# Side-chain swaps in a minibinder against a DUF559 domain

The target was a DUF559 domain-containing protein from Actinomycetes: MHVQARVVDERGVVLARVDFLFDQGVIGEFDGRVKYSSHLRPGETSADVVFREKLREDALREAGWIVIRWTWAVLAHPDRLIQRIRRALDEAHRQQRPSRLWVPAA

The starting minibinder was: DEEEEEEIEELLEELGKDATALIIYALANKEEEDFRKEALELFEEFFDDWDEVKKAADEFDFPKDEIEEAIEATLDVVKTLWERINK

All structures and binding effects described here were computed, and none was measured.

1. A first note, on G16I: predicted binding fell far below that of the incumbent, meaning the best design so far, here the starting one. G16, in the binder's first helix, had only grazed target F30, W72 and L75. With isoleucine there, the complex could no longer be modelled with confidence. Hydrophobic neighbours can make a glycine look like a hole worth filling, but this one probably let the helix lie close against the target, with no room for a branched side chain.

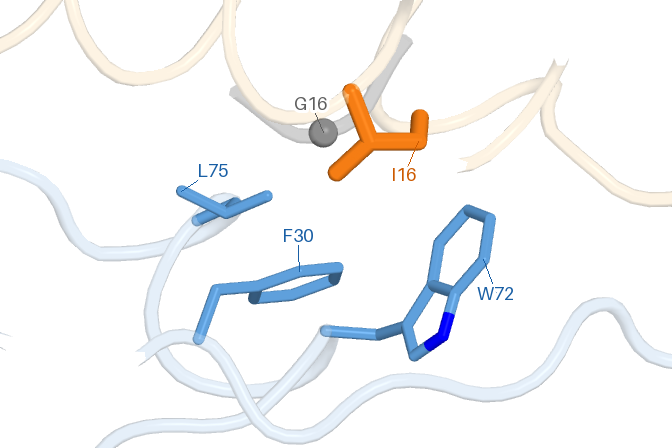
G16I near target F30, W72 and L75, with the old residue in gray, the new one in orange and the target's residues in blue. These views use one predicted model apiece and draw its polar contacts as dashes; a bond that most other predictions lack is treated as absent in the text.

2. Once the E6Q variant was considered, binding was expected to stay level with the incumbent. Neither the glutamate nor the glutamine, near the start of the binder's first helix, made steady contact with the target. Removing the charge while keeping the shape seemed to matter little this far out, and the swap was not kept.

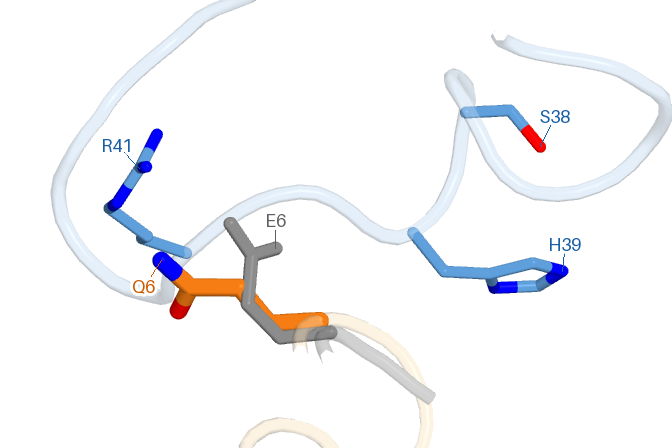
E6Q shown with target S38, H39 and R41.

3. T20I was flagged for a large drop in predicted affinity. T20, a turn along the binder helix from G16, had packed against the target's strand residues F20 and W70 and hydrogen-bonded to W70. The variant gave no reliable pose. Isoleucine keeps threonine's branching but trades the hydroxyl for a larger, nonpolar group, so the lost hydrogen bond, the extra bulk or both could have been responsible.

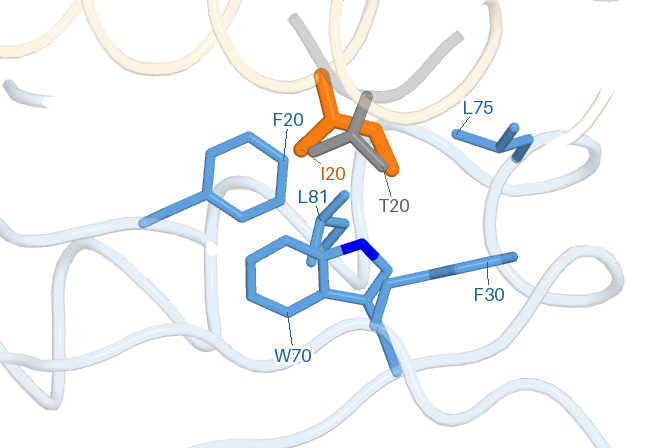
T20I among target F20, F30, W70, L75 and L81.

4. With V77M, predicted binding stayed put. In the binder's third helix, V77 had rested on target A76 and P78, whereas methionine reached only P78. Elsewhere, binder I23 picked up target L81 and I82, and binder E5 lost its salt bridge to target K35. This hydrophobic edge apparently accepted a longer, more flexible side chain without benefiting from it, and valine stayed.

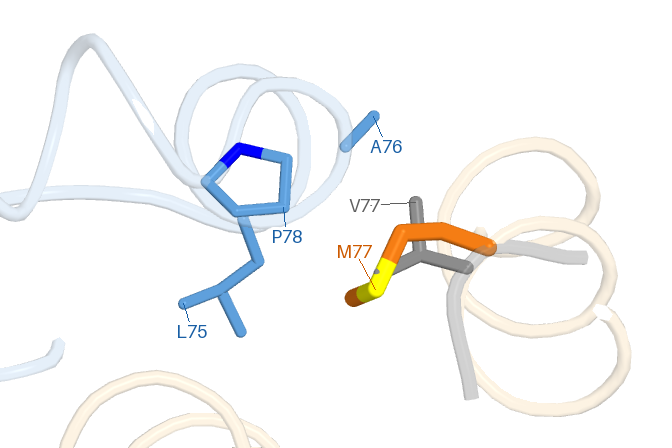
V77M beside target L75, A76 and P78.

5. When E13D and G16M were combined, binding was expected to decrease sharply relative to the incumbent. Binder E13 had packed on target G32 and hydrogen-bonded to its backbone, while lying close to the like charge of target D31. The variant had no trustworthy pose from which to read new contacts. After G16I, crowding at binder position 16 was the natural suspect, although this pair could not separate that from the shortening of the acid.

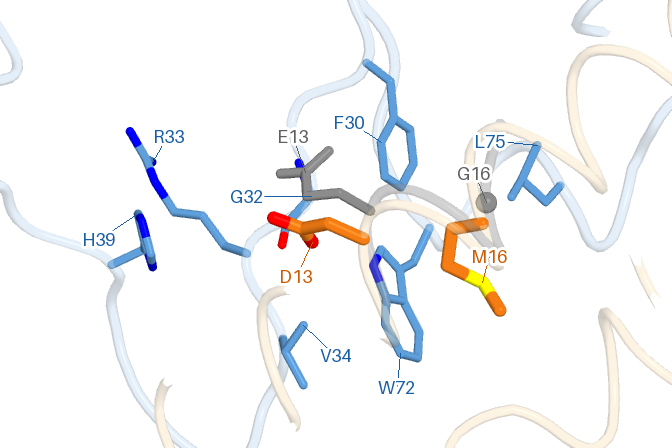
E13D and G16M with target F30, G32, R33, V34, H39, W72 and L75.

6. For A73K, predicted affinity came out flat. Alanine at this position in the binder's third helix had hardly reached target A76. Lysine packed against it, presumably through the aliphatic part of its side chain, and binder E9 gained contact with target R33. The additions brought no clear advantage, so the incumbent was unchanged.

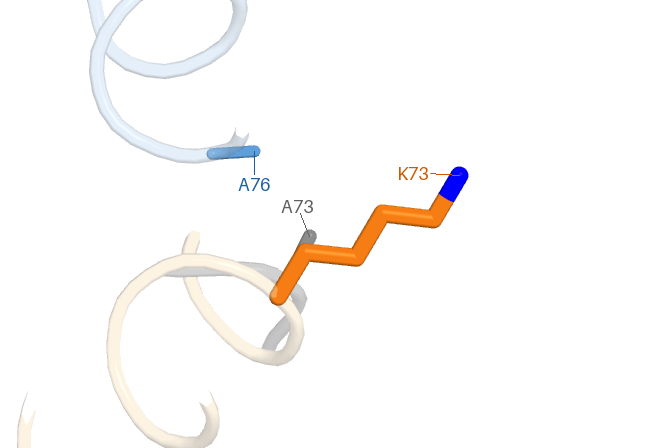
A73K next to target A76.

7. As for T20I together with V77I, predicted binding went down steeply. The binder's T20 had held target F20 and W70, and its V77 had lain on target A76 and P78, but neither isoleucine could be placed in a dependable complex. T20I had already done comparable damage alone. The result therefore said little about V77I, except that it offered no rescue.

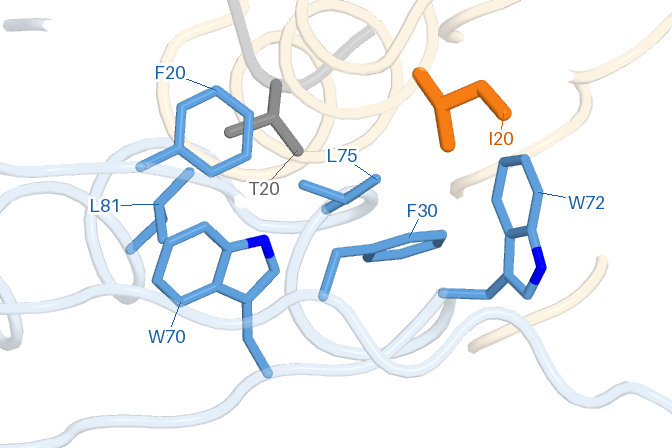
T20I, with the variant laid onto the earlier design's pose, among target F20, F30, W70, W72, L75 and L81.

8. With T20I and A73G in place, binding was expected to fall well short of the incumbent. This time there was a pose to inspect. Binder I20 packed on target F20, F30, W70 and L75, but the hydrogen bond to W70 was gone, and binder G73 just brushed target L75. Binder L12 lost target V34, binder I23 lost target L75, and binder T74 lost its hydrogen bond to the backbone of target W72. The wider hydrophobic contact at position 20 seemed a poor exchange for the threonine's fit, though the glycine, which tends to weaken helices, may have contributed.

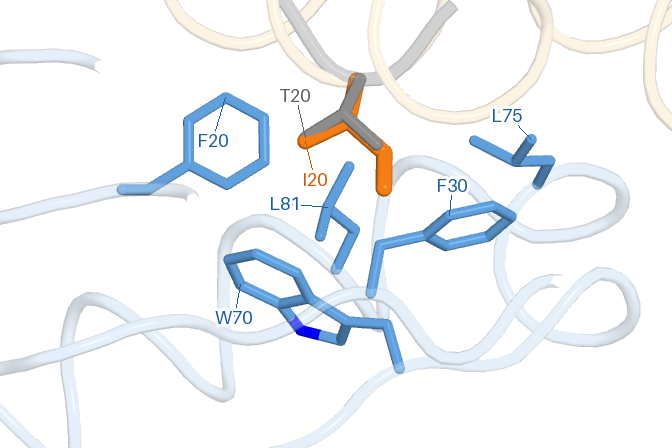
T20I against target F20, F30, W70, L75 and L81.

9. The pairing of E13D with I23L registered as level in predicted affinity. In the binder's first helix, D13 kept the hydrogen bond to the backbone of target G32, without the packing there or the close approach to D31. Binder L23 kept target P78 but let go of L75.

   Other contacts shifted too. Binder P63 met target V34, and binder I67 and A70 met target W72. Meanwhile, binder L12 left V34, binder I71 left W72, and the salt bridge from binder E5 to target K35 disappeared. Gains and losses appeared to balance, and neither swap was kept.

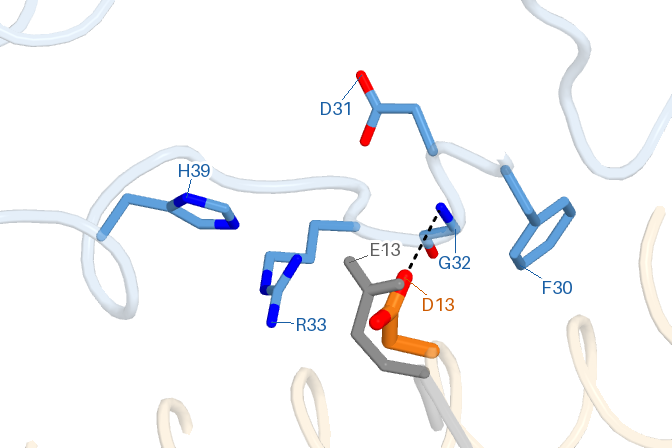
E13D near target F30, D31, G32, R33 and H39.

10. On E5L with L12S, predicted binding dropped a long way. Binder E5 had formed the salt bridge with target K35, and binder L12 had packed on target V34 and W72. The variant could not be placed on the target with any certainty. Since the salt bridge had vanished at no evident cost in variants 4 and 9, the likelier problem was putting a small, polar serine against that hydrophobic pair. Neither swap was tested alone, however.

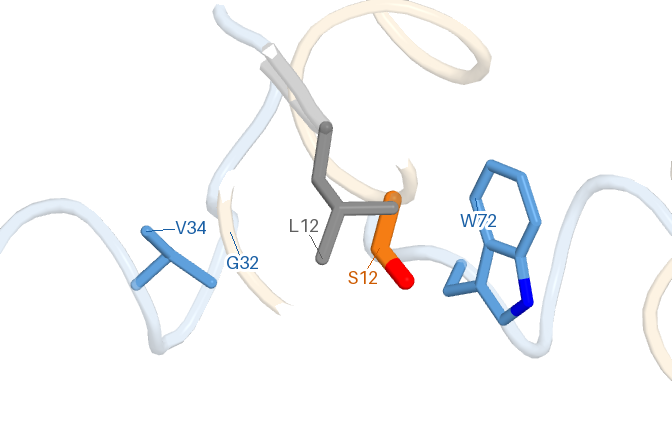
L12S beside target G32, V34 and W72.

11. Once E13L was introduced, binding was expected to match the incumbent. Leucine removed the binder's negative charge near target D31 and packed on target F30, but gave up the packing and backbone hydrogen bond at G32. Target K35 also changed salt-bridge partners, from binder E5 to binder E66. Relief from repulsion and a new hydrophobic contact may simply have offset the lost hydrogen bond. The swap was left behind.

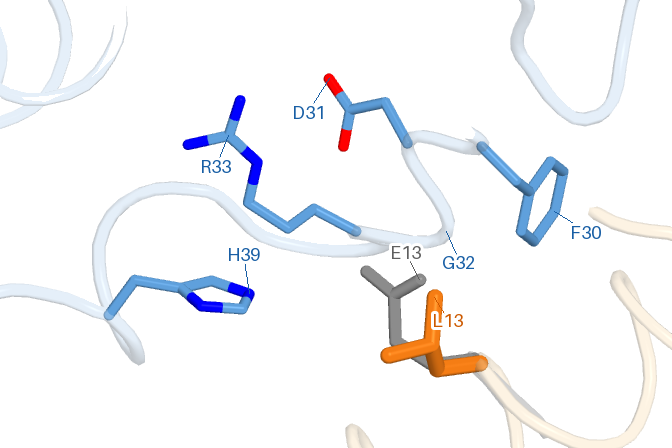
E13L with target F30, D31, G32, R33 and H39.

12. I71D drew a flag for much weaker predicted affinity. I71, in the binder's third helix, had packed on target W72, and the aspartate variant yielded no credible pose. That contact had been dispensable in variant 9, so its loss alone was an unlikely explanation. More plausibly, a carboxylate was costly to bury beside the tryptophan, or it disturbed the packing of the binder's own helices.

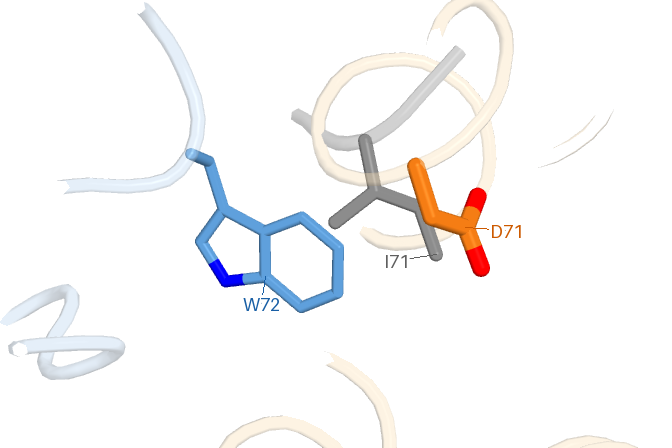
I71D next to target W72.

13. With G16M alone, predicted binding went down heavily. Where the binder's glycine had skimmed target F30, W72 and L75, methionine left no well-defined complex. This swap was thus enough to account for variant 5. A flexible, unbranched side chain had fared no better than isoleucine, which suggested that the trouble at position 16 was volume itself.

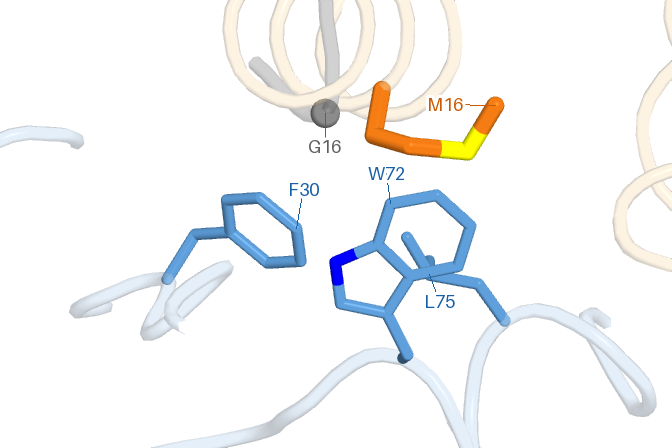
G16M near target F30, W72 and L75.

14. When E13Q and A21H were taken together, binding was expected to increase relative to the incumbent. Binder Q13 no longer set a negative charge beside target D31. It hydrogen-bonded to the backbones of both target F30 and G32, and packed on F30. Further along the same binder helix, A21 had scarcely reached target M1 and F20, whereas histidine packed on M1. Binder E9 also gained contact with target R33.

    Glutamine plausibly combined what aspartate and leucine had offered separately, namely backbone hydrogen bonding and a neutral side chain against F30. Its amide can also donate hydrogen bonds, which a carboxylate cannot. Still, the gain could not be divided between the two swaps, and both were carried forward in the new incumbent.

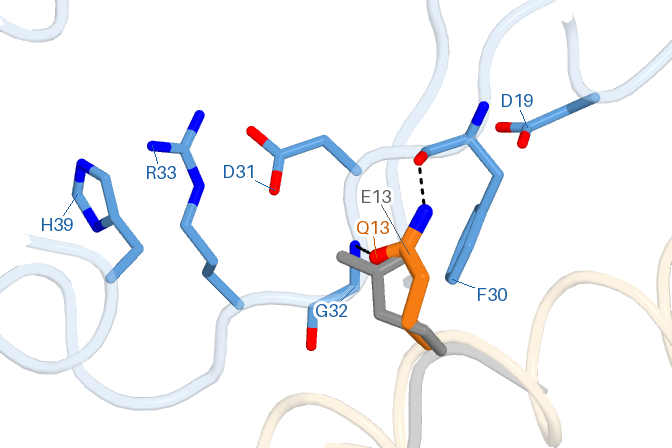
E13Q among target D19, F30, D31, G32, R33 and H39.

15. Turning to K17I, predicted binding went down. K17, in the binder's first helix, had packed on target D19, F20 and F30 and formed a salt bridge with D19. Isoleucine kept the packing but could not pair with the acid. Binder T20 gained target L75, while binder L12 lost target W72, and binder E9 lost both target R33 and its hydrogen bond to the backbone of K35. Lysine probably suited the site because its stem could lie on the aromatic rings while its tip met the charge, so it was retained.

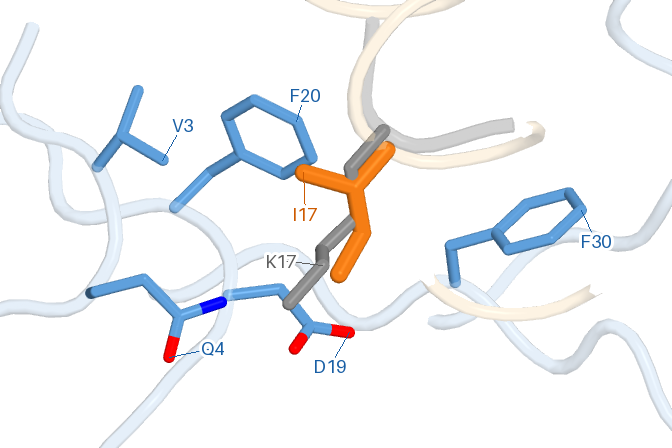
K17I with target V3, Q4, D19, F20 and F30.

16. Once the A70S variant was weighed, binding was expected to hold level with the incumbent. Alanine and serine, in the binder's third helix, each made only glancing contact with target V34 and W72. The added hydroxyl found no partner on the target and seemed small enough to do no harm. Alanine remained.

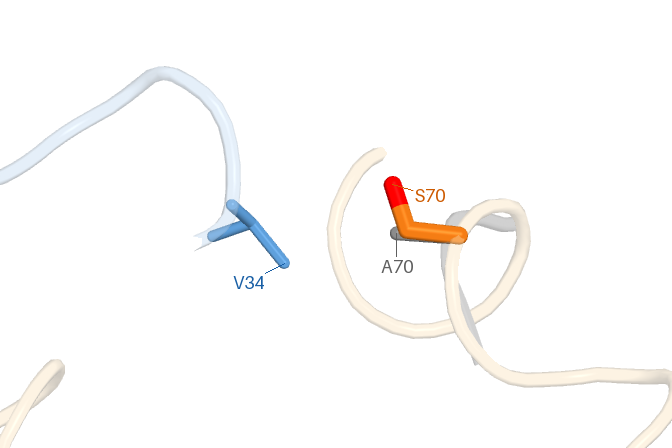
A70S beside target V34.

17. E6M was marked up in predicted affinity. Binder E6 had lightly brushed target S38 in the incumbent, and methionine did no more than that. The only other change was that binder E9 lost its contact with target R33, so the contacts did not explain the gain. Charge removal alone was a doubtful reason, because E6Q had made no difference in the starting design. This variant became the incumbent.

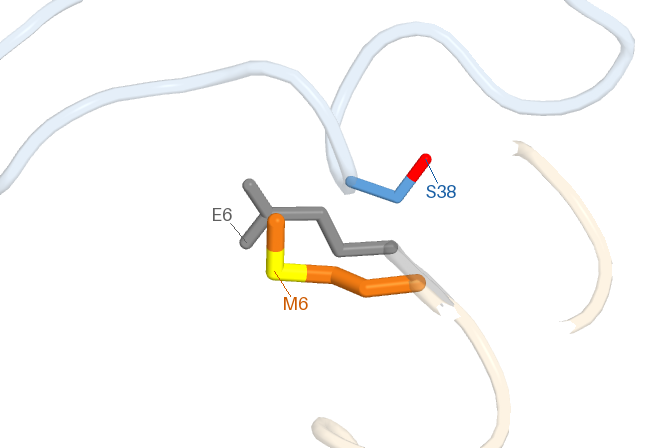
E6M near target S38.

18. For K64D with A70H, predicted binding went down. Both positions lay in the binder's third helix. K64 had made no lasting target contact, whereas aspartate packed on target V34. Binder A70, which in this incumbent packed on target W72 and L75, reached W72 and A73 as histidine.

    Binder I71 and T74 gained packing on target W72, and T74 on L75 as well. Against that, binder E9 lost its hydrogen bond to the backbone of target K35, binder I23 lost target I82, and binder A73 lost target A76. The larger ring may have shifted the helix, or the acid may have sat poorly against a valine. The pair could not distinguish these possibilities, and neither swap was kept.

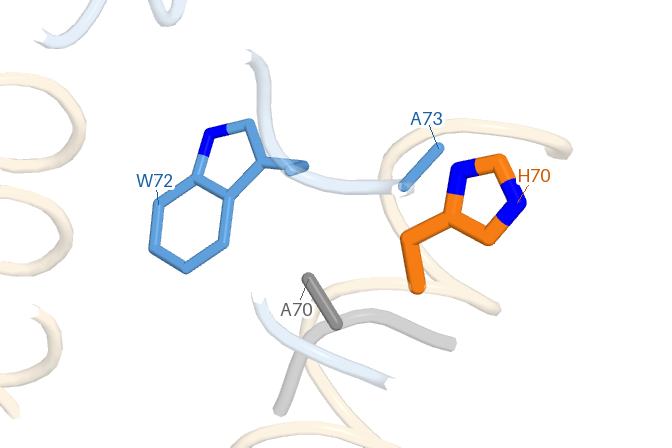
A70H, with the old binder laid onto the new pose, beside target W72 and A73.

19. With T20Y, binding was expected to decrease greatly relative to the incumbent. The binder's tyrosine packed on target F20, F30, W70, V74, L75 and L81, and hydrogen-bonded to the backbones of target T71 and L75. Binder I24 also gained target F22 and W70. Yet the threonine's hydrogen bond to W70 was lost, as was that from binder E9 to the backbone of target K35.

    Like isoleucine, tyrosine touched more of the target and fared much worse. Both results fitted a site that needed a compact side chain with its hydroxyl placed for W70.

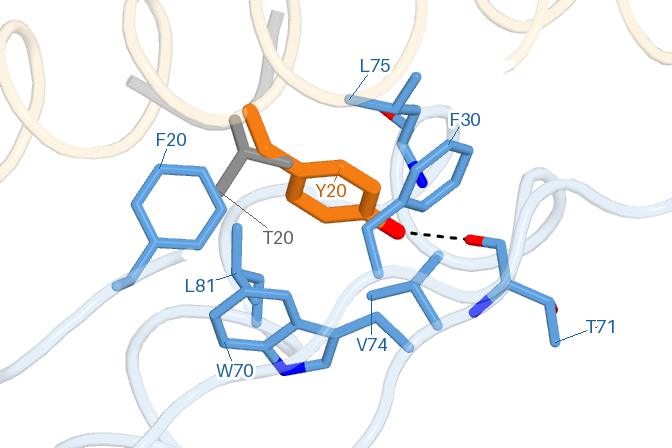
T20Y among target F20, F30, W70, T71, V74, L75 and L81.

The best design overall was variant 17, which carried E6M, E13Q and A21H and was predicted to bind far better than the start: DEEEEMEIEELLQELGKDATHLIIYALANKEEEDFRKEALELFEEFFDDWDEVKKAADEFDFPKDEIEEAIEATLDVVKTLWERINK

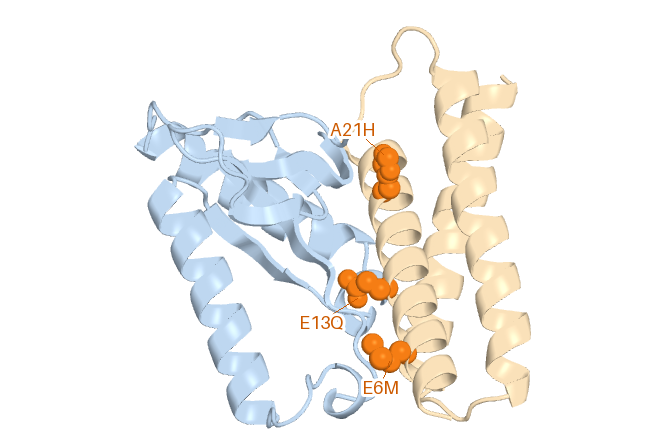
The whole final complex, with the target in pale blue, the binder in pale orange and the side chains that differ from the start as orange spheres.

In the confidently modelled final complex, the binder's first helix carried most of the interface. The predictions favored keeping its centre compact, with glycine at binder position 16 and threonine at 20, hydrogen-bonded to target W70. Around that centre they favored hydrophobic side chains. Binder L12, L15, I67 and A70 covered target W72, while binder I23, I24 and L27 between them covered target M1, P78, I82 and I85. Small residues sufficed at binder position 70, and position 71 did far better as isoleucine than as aspartate.

On the polar side, the predictions favored lysine at binder position 17, paired with target D19. They also favored a neutral glutamine at 13, bonded to the backbone of target F30 and G32, together with histidine at 21, against target M1 and V3. Binder E9 held the backbone of the target loop at V34 and K35, whereas the salt bridge from binder E5 appeared dispensable. Methionine was preferred at binder position 6 for reasons the contacts did not reveal, and the swaps A73K and V77M made little difference.

The things to avoid, by these predictions, were bulk at binder positions 16 and 20, loss of the positive charge at 17, an acid at 71 and probably a small polar residue at 12. Extra contacts did not make up for disturbing the close fit at the centre.